Editing a minibinder against a VC1465 family Xer recombination activation factor

The surface covered by the binder was a largely nonpolar stretch of helices and adjoining strands, lined with leucines and aromatic side chains and bordered by arginines. It belonged to a VC1465 family Xer recombination activation factor from Rhodanobacteraceae. The starting minibinder, 64 residues long, laid two helices across it, joined by a long acidic loop.

Target sequence: MTPKRSGKRCWYISPEGFRELRRSCPLSRQACAAYLGVSPNTVRCWEIGRSRMPWSAVRLLRLLRCGDLGALSDEWAGWTINRLGLHAPAGKTYRERDMRQWWLTCEQARLFREAYERREI

Starting binder: MSLKEMLLSMFADFVQEIEEDYLENPEDFPDPDDPDDPDDPDPTSLAAHLRIIENARKALLEMF

The predicted pose of the binder on its target:
């Protein structure tokens, strides 16, 4: 006996809510499909309620809309990313060049703390 | 670590979150009715989630 397909659709957000999210990025239906690796018809079906949208699609559009890295991990809440760089909650911006030097900066800080802590009074 | 390496790590964490959610709540990730028929894919399966994350990751990494 073959199990039946689920007869009920389950929405992470409303179909209308997904359409508004896509448009606020902004993305055409075709561009949204390309971003997510789906057909434009798949996006249409989500927006009219014909099929369920995956909750990860919603979070990936929120990431694109405003660069919100909290969409990927709660540890990164308040961090944003765009073409200008990585923006910390305190307002500092890190560019690709800064990030490539990050390991060296952290190592220098660690070595400085170790030297300070070993200093005799 | 580069910005790209940080984003790859964050996407790995996102994939792990989805895989953990699948293990805890597999009923939320129903398989497609006919996995051999791409005309009616269930966009909430685990495979569908992982595919869209991979494509979005590629697109975002090209921004940097």
């Amino acid at each position: 006996m073959t199990p039946k397909r689920s007869g009920k659709r389950c929405w992470y957000i409303s179909p209308e809510g997904f359409r508004e999210l896509r448009r606020s990025c902004p993305l055409s239906r075709q561009a949204c499909a390309a971003y997510l690796g789906v057909s434009p018809n798949t996006v249409r079906c989500w927006e009219i309620g014909r099929s369920r949208m995956p909750w990860s699609a919603v979070r990936l559009l929120r990431l694109l809309r405003c660069g919100d890295l909290g969409a990927l991990s709660d540890e990164w809440a308040g961090w944003t990313i765009n073409r200008l760089g990585l923006h910390a909650p305190a307002g500092k911006t890190y560019r690709e060049r800064d990030m490539r030097q990050w390991w060296l900066t952290c190592e220098q800080a660690r070595l400085f703390r170790e030297a300070y802590e070993r200093r005799e009074i | 670590m580069s910005l790209k390496e940080m984003l790859l790590s964050m996407f790995a964490d996102f994939v792990q979150e989805i895989e953990e959610d699948y293990l805890e709540n597999p009923e939320d990730f129903p398989d497609p009715d006919d996995p051999d028929d791409p005309d009616d894919p269930d966009p909430t399966s685990l495979a569908a989630h992982l595919r869209i994350i991979e494509n979005a990751r590629k697109a975002l990494l090209e921004m940097f």

All structures and all effects on binding came from a predictive model, and none was measured. Each mutant was built from and compared with the template, meaning the best design so far, which at first was the starting binder. Residues of the target are marked as such, and all others belong to the binder.

1. S9→E, in the first helix, was predicted to be harmless. Neither the serine nor the glutamate kept any contact with the target, so the added negative charge apparently had nothing to attract or repel. The edit was not kept.

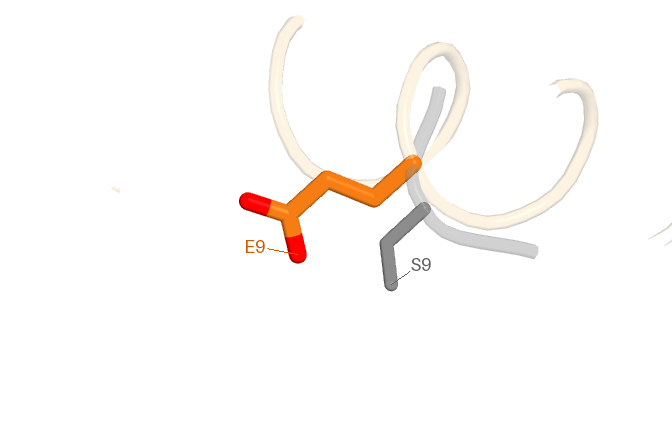
The S9→E site, with the old side chain in gray and the new in orange; target residues, blue in close-ups, are too distant to appear here. These views use one predicted model apiece and draw its polar contacts as dashes; the description keeps to bonds found in a majority of the models.

2. I52→M, in the second helix, was expected neither to help nor to hurt. Both side chains lay against target L36, P54 and A57, but the unbranched, flexible methionine reached target V38 and W46 while leaving target S56 and L60. One set of contacts seems to have been traded for another of similar worth, and the template kept its isoleucine.

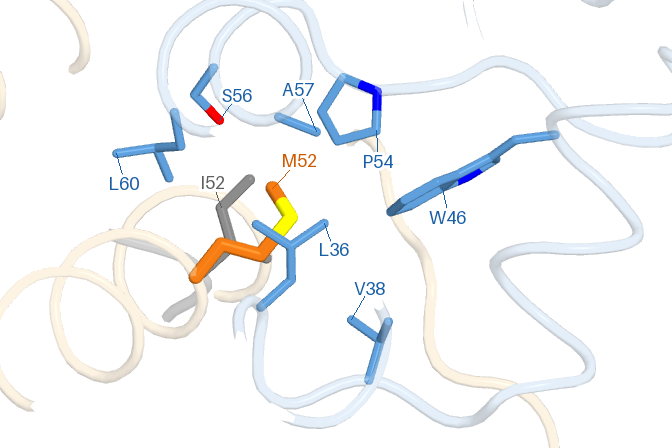
I52→M among target L36, V38, W46, P54, S56, A57 and L60.

3. M10→L was predicted to be harmless, with no gain to carry forward. Leucine occupied the same hydrophobic site as the first-helix methionine, against target L69, L72 and W76. The two side chains are close in volume, which probably explains why either could fill it.

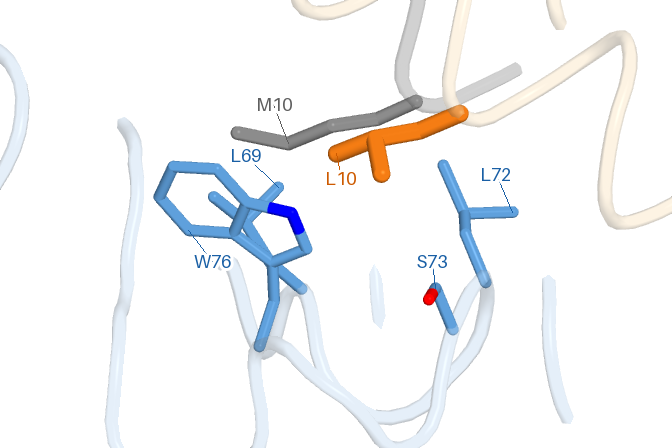
M10→L beside target L69, L72 and W76.

4. Combining M10→L with I52→M was expected to make little difference. L10 retained the partners of the old methionine, while M52 rested on target L36, V38, P54 and A57. Two individually neutral edits stayed neutral together, and the starting binder remained the template.

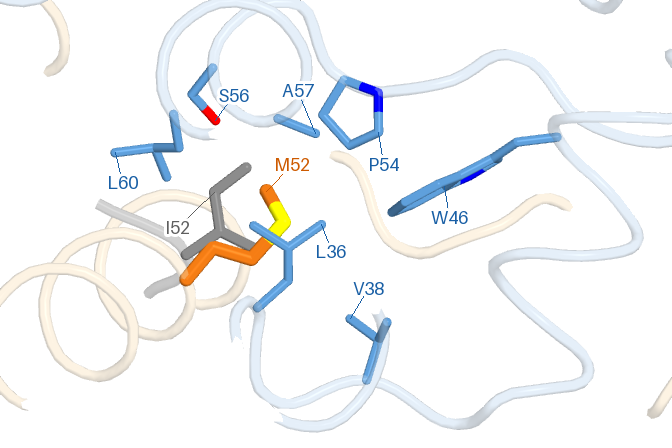
I52→M in the double mutant, with target L36, V38, P54 and A57 nearby.

5. S2→D, P30→Y and R51→L were together predicted to be harmful. The original residues were all peripheral: S2 grazed target E96, the loop residue P30 grazed target R52, and R51 in the second helix brushed target L36, G37 and V38. The mutant could not be placed reliably on the target, so no contacts explained the loss and no single edit could be blamed. It was discarded.

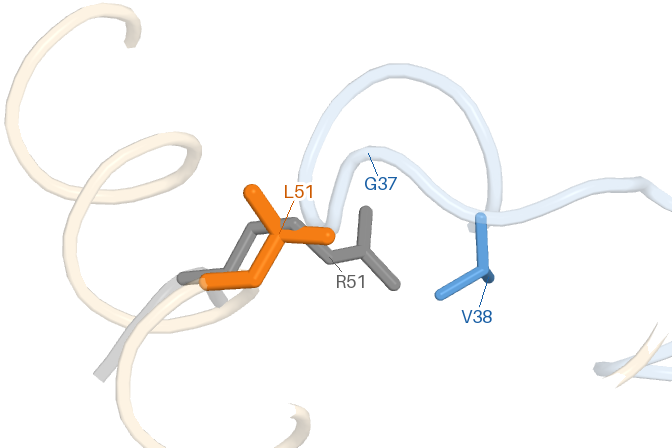
R51→L next to target G37 and V38.

6. F29→Y with I52→M was expected to help. In the long loop, F29 had only skimmed target W55, whereas tyrosine, with its added hydroxyl, formed a hydrogen bond to it. M52 lay on target L36, V38 and P54, and both D21 and D28 gained salt bridges to target K8. Since I52→M alone had been neutral, the benefit probably came from the tyrosine or from the pairing. This mutant became the template.

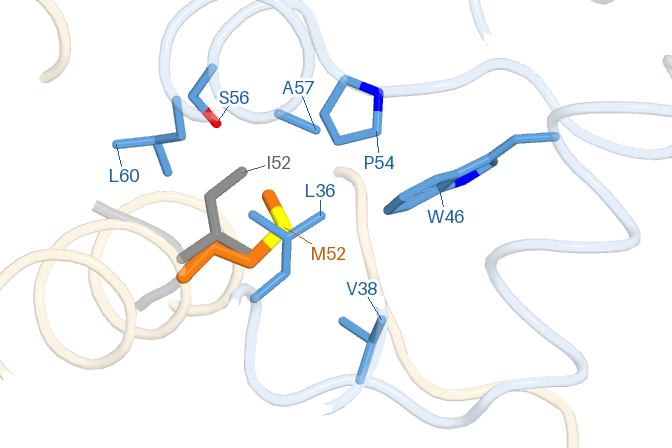
I52→M, made alongside F29→Y, near target L36, V38, W46 and P54.

7. At the C-terminus, F64→Q was predicted to be harmless. Phenylalanine had leaned on target I81 and N82, glutamine found no lasting partner, and neighboring M63 lost a backbone hydrogen bond to target R83. Chain ends are often mobile, which may be why these contacts counted for so little. The template was unchanged.

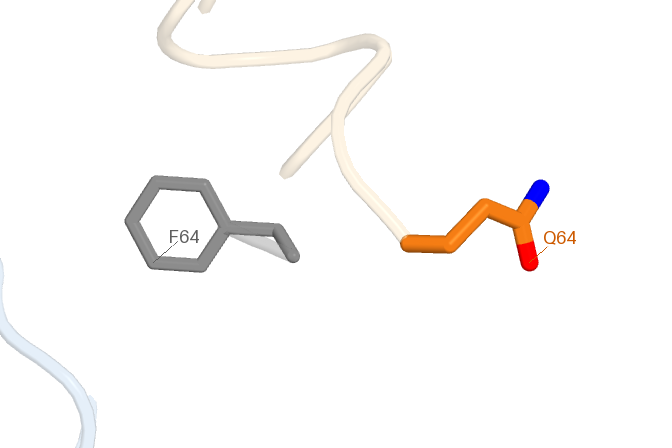
F64→Q, with the old binder overlaid on the new pose and no target residue near enough to show.

8. The mutant carrying F11→W, E17→K and H49→E was expected to hurt binding badly. W11 kept the contacts with target L63 and L72 and added target L60, while E49, like the histidine, touched target P54 and hydrogen-bonded to target S56. The charge reversal at position 17 in the first helix removed a salt bridge to target R59, and D21 lost its hold on target K8 and W55. Poorer charge pairing, crowding by tryptophan or partial burial of the glutamate could each have contributed. None of the edits was kept.

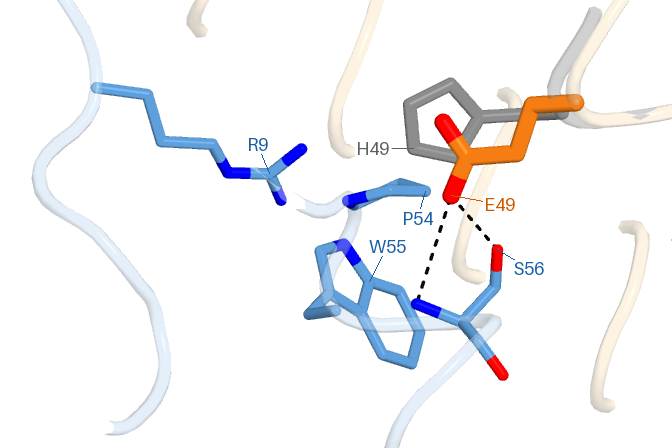
H49→E with target R9, P54, W55 and S56.

9. M1→Y, at the N-terminus, was predicted to be harmful and was dropped. Methionine had made only glancing contact with target M99, and tyrosine made none that persisted. A few contacts even appeared elsewhere, so the modelled interface did not explain this result.

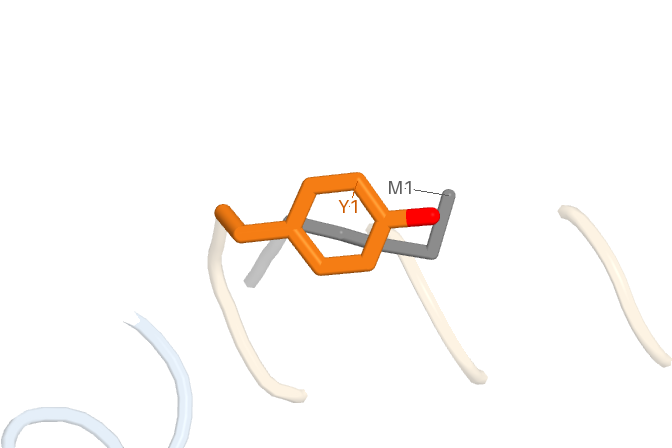
M1→Y, with no target residue within drawing distance.

10. T44→M, L60→F and F64→Q were predicted to be helpful as a set. In the loop, T44 had hardly reached target R52, but methionine settled on target P54. Near the end of the second helix, L60 had touched target Y35 and L63, whereas the larger phenylalanine spanned target L63, L64 and I81. Q64 largely withdrew from target I81 and N82, and that edit had been neutral alone. Better nonpolar packing at position 44, 60 or both was thus the likely cause. All three edits entered the template.

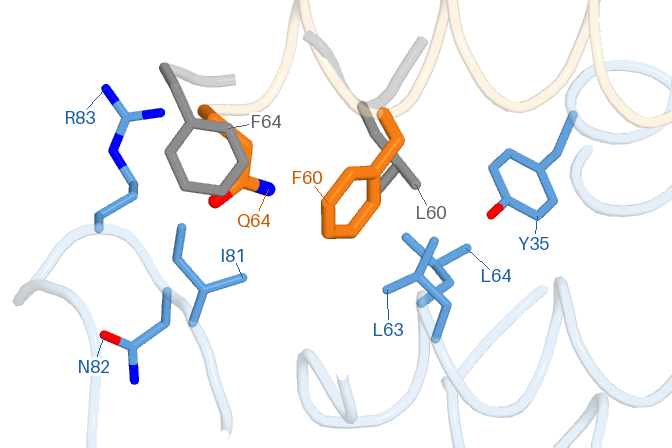
L60→F and F64→Q near target Y35, L63, L64, I81 and N82.

11. A56→W with Q64→T was predicted to be very harmful, and no dependable bound arrangement emerged. A56 had sat against target Y35 and L60, where the second helix came close enough for a hydrogen bond between its backbone and that of target Y35. Q64 had scarcely touched the target. Tryptophan probably could not fit so tight a space, although it was not tested alone. The template stood.

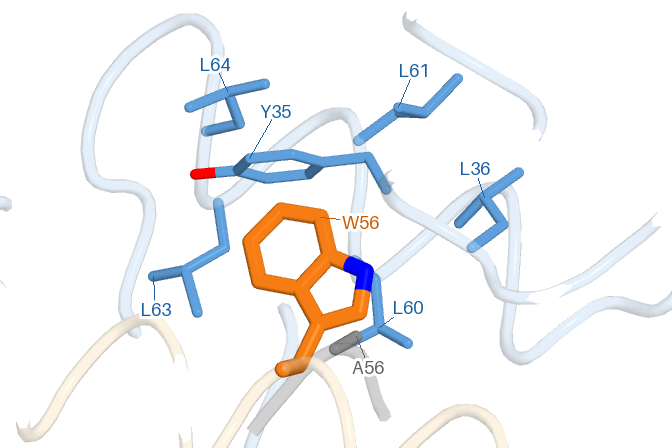
A56→W amid target Y35, L36, L60, L63 and L64.

12. L3→K, M6→V and P41→Y were expected to be harmless overall. Early in the first helix, K3 kept target M99 but exchanged target L86 and E96 for packing on target I81 and a hydrogen bond to the backbone of target N82. The shorter V6 held target M99 but lost target W76. Y41 found no stable partner, although adjacent D42 gained a hydrogen bond to the backbone of target R52. Gains and losses may have cancelled, and the edits were not adopted.

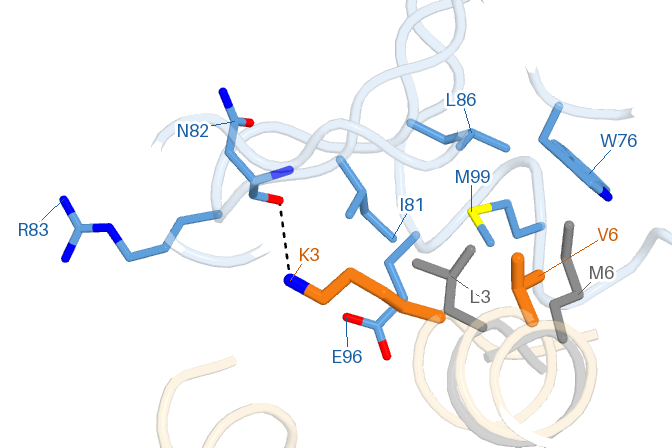
L3→K and M6→V with target W76, I81, N82, L86, E96 and M99.

13. For A59→V, in the second helix, the prediction was no real change. Both residues rested on target Y35, so there was apparently room for two more methyl groups but no new partner for them. Alanine stayed in the template.

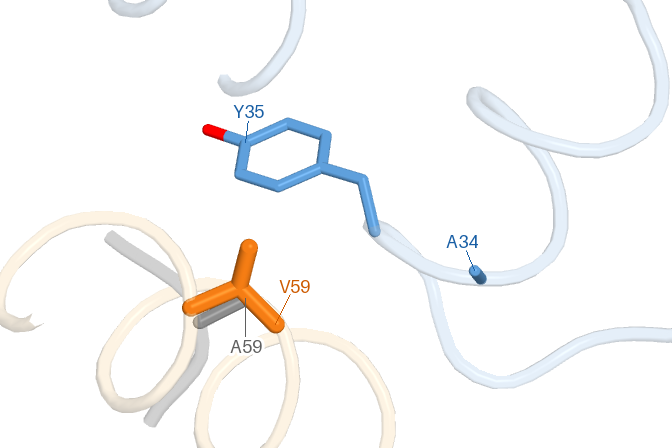
A59→V beside target A34 and Y35.

14. L3→M, I18→V and D42→P were together expected to help. M3 preserved the contact with target M99 and the backbone hydrogen bond to target E96, and it lay along target R95 and E96 instead of target L86. V18 touched target W55 as isoleucine had, and P42 gave up a marginal contact with target R52. Methionine's reach or a stiffer, less acidic loop might account for the gain, but the edits were not separated. The mutant became the template.

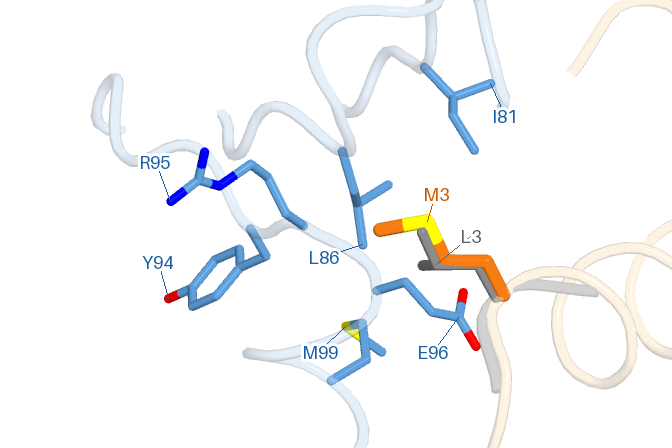
L3→M near target L86, R95, E96 and M99.

15. M10→L, tried on this template, was predicted to be harmless. Leucine again met target L69, L72 and W76, reinforcing the inference that this site accepts either medium-sized hydrophobic residue. With nothing gained, methionine was retained.

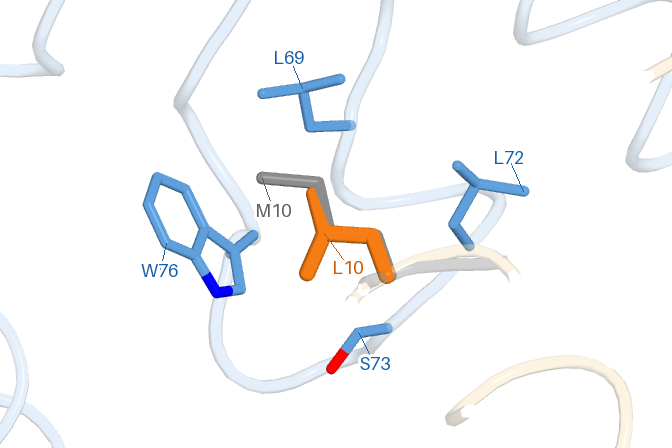
M10→L facing target L69, L72, S73 and W76.

16. L7→Y with N55→M was expected to hurt severely. In the second helix, N55 had hydrogen-bonded to the backbone of target A34 and Y35 and touched target L36 and G37. Methionine, which has no side-chain amide, kept only target G37. In the first helix, Y7 stayed on target I81, but F60 lost that partner and M3 lost its hydrogen bond to target E96. Either the missing polar bonds or the bulk of tyrosine could have been responsible, and both edits were rejected.

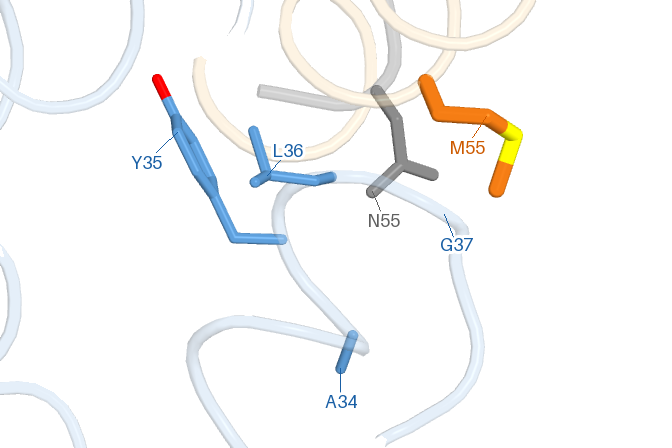
N55→M alongside target A34, Y35, L36 and G37.

17. F14→L was predicted to be harmful. From the middle of the first helix, phenylalanine had reached target W55, S56, R59, L60 and L72. Leucine lost target S56 and L72, the binder shifted, and M3 came away from target R95 and E96. This single edit suggested that the broad aromatic ring helped seat the whole helix, and the template kept F14.

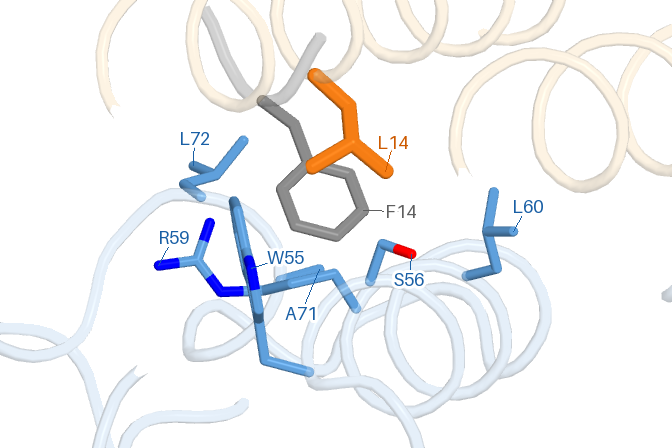
F14→L surrounded by target W55, S56, R59, L60 and L72.

18. H49→L, early in the second helix, was predicted to be helpful. Leucine stayed on target P54 but gave up histidine's hydrogen bond to target S56. Elsewhere, V18 reached target S56, D21 hydrogen-bonded to target W55 and E27 gained a backbone hydrogen bond to target R52, while E17 lost its salt bridge to target R59. A polar group must shed water to enter an interface, so a nonpolar side chain may have suited the proline surface better. The edit was kept.

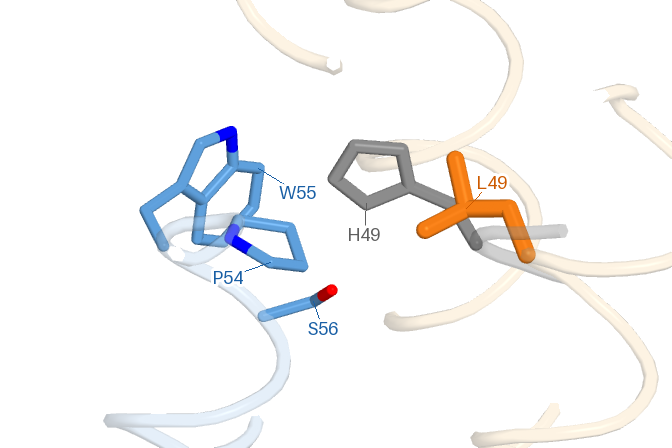
H49→L against target P54, W55 and S56.

Mutant 18 was the best design overall and was predicted to bind far better than the starting binder. It carried L3→M, I18→V, F29→Y, D42→P, T44→M, H49→L, I52→M, L60→F and F64→Q.

Final binder: MSMKEMLLSMFADFVQEVEEDYLENPEDYPDPDDPDDPDDPPPMSLAALLRMIENARKAFLEMQ

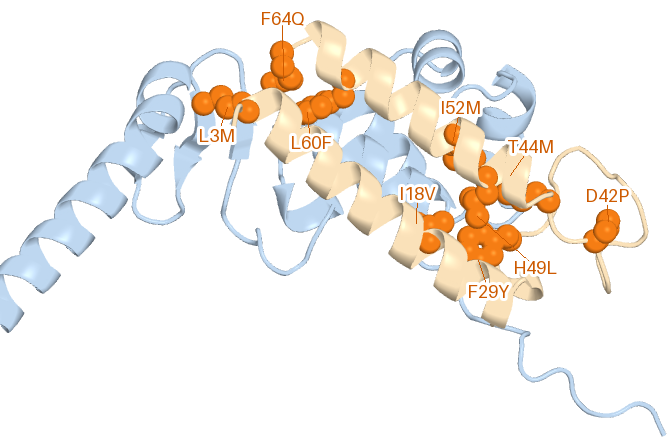
The final complex, with the target in pale blue, the binder in pale orange and the side chains that differ from the start as orange spheres.

Against this target, the predictions favored two hydrophobic helical faces with polar contacts at their edges. On the first helix, they preferred phenylalanine to leucine at position 14, between target W55 and L72, and accepted methionine or leucine at position 10. M3, M6, L7, F11 and V18 completed that face. On the second, they favored leucine over histidine at position 49, against target P54, and accepted isoleucine or methionine at 52 and alanine or valine at 59. The best design also kept a small A56 against target Y35 and a polar N55 beside it, and placed F60 on target L63, L64 and I81. In the loop, Y29 hydrogen-bonded to target W55, and acidic D28 paired with target R9 and R52.

The predictions argued directly against leucine at position 14 and tyrosine at position 1. With less certainty, because the edits came in groups, they disfavored bulky residues at 56 and 7, loss of the amide at 55, the combination of W11, K17 and E49, and that of D2, Y30 and L51. The single edits at positions 9 and 64 made little predicted difference.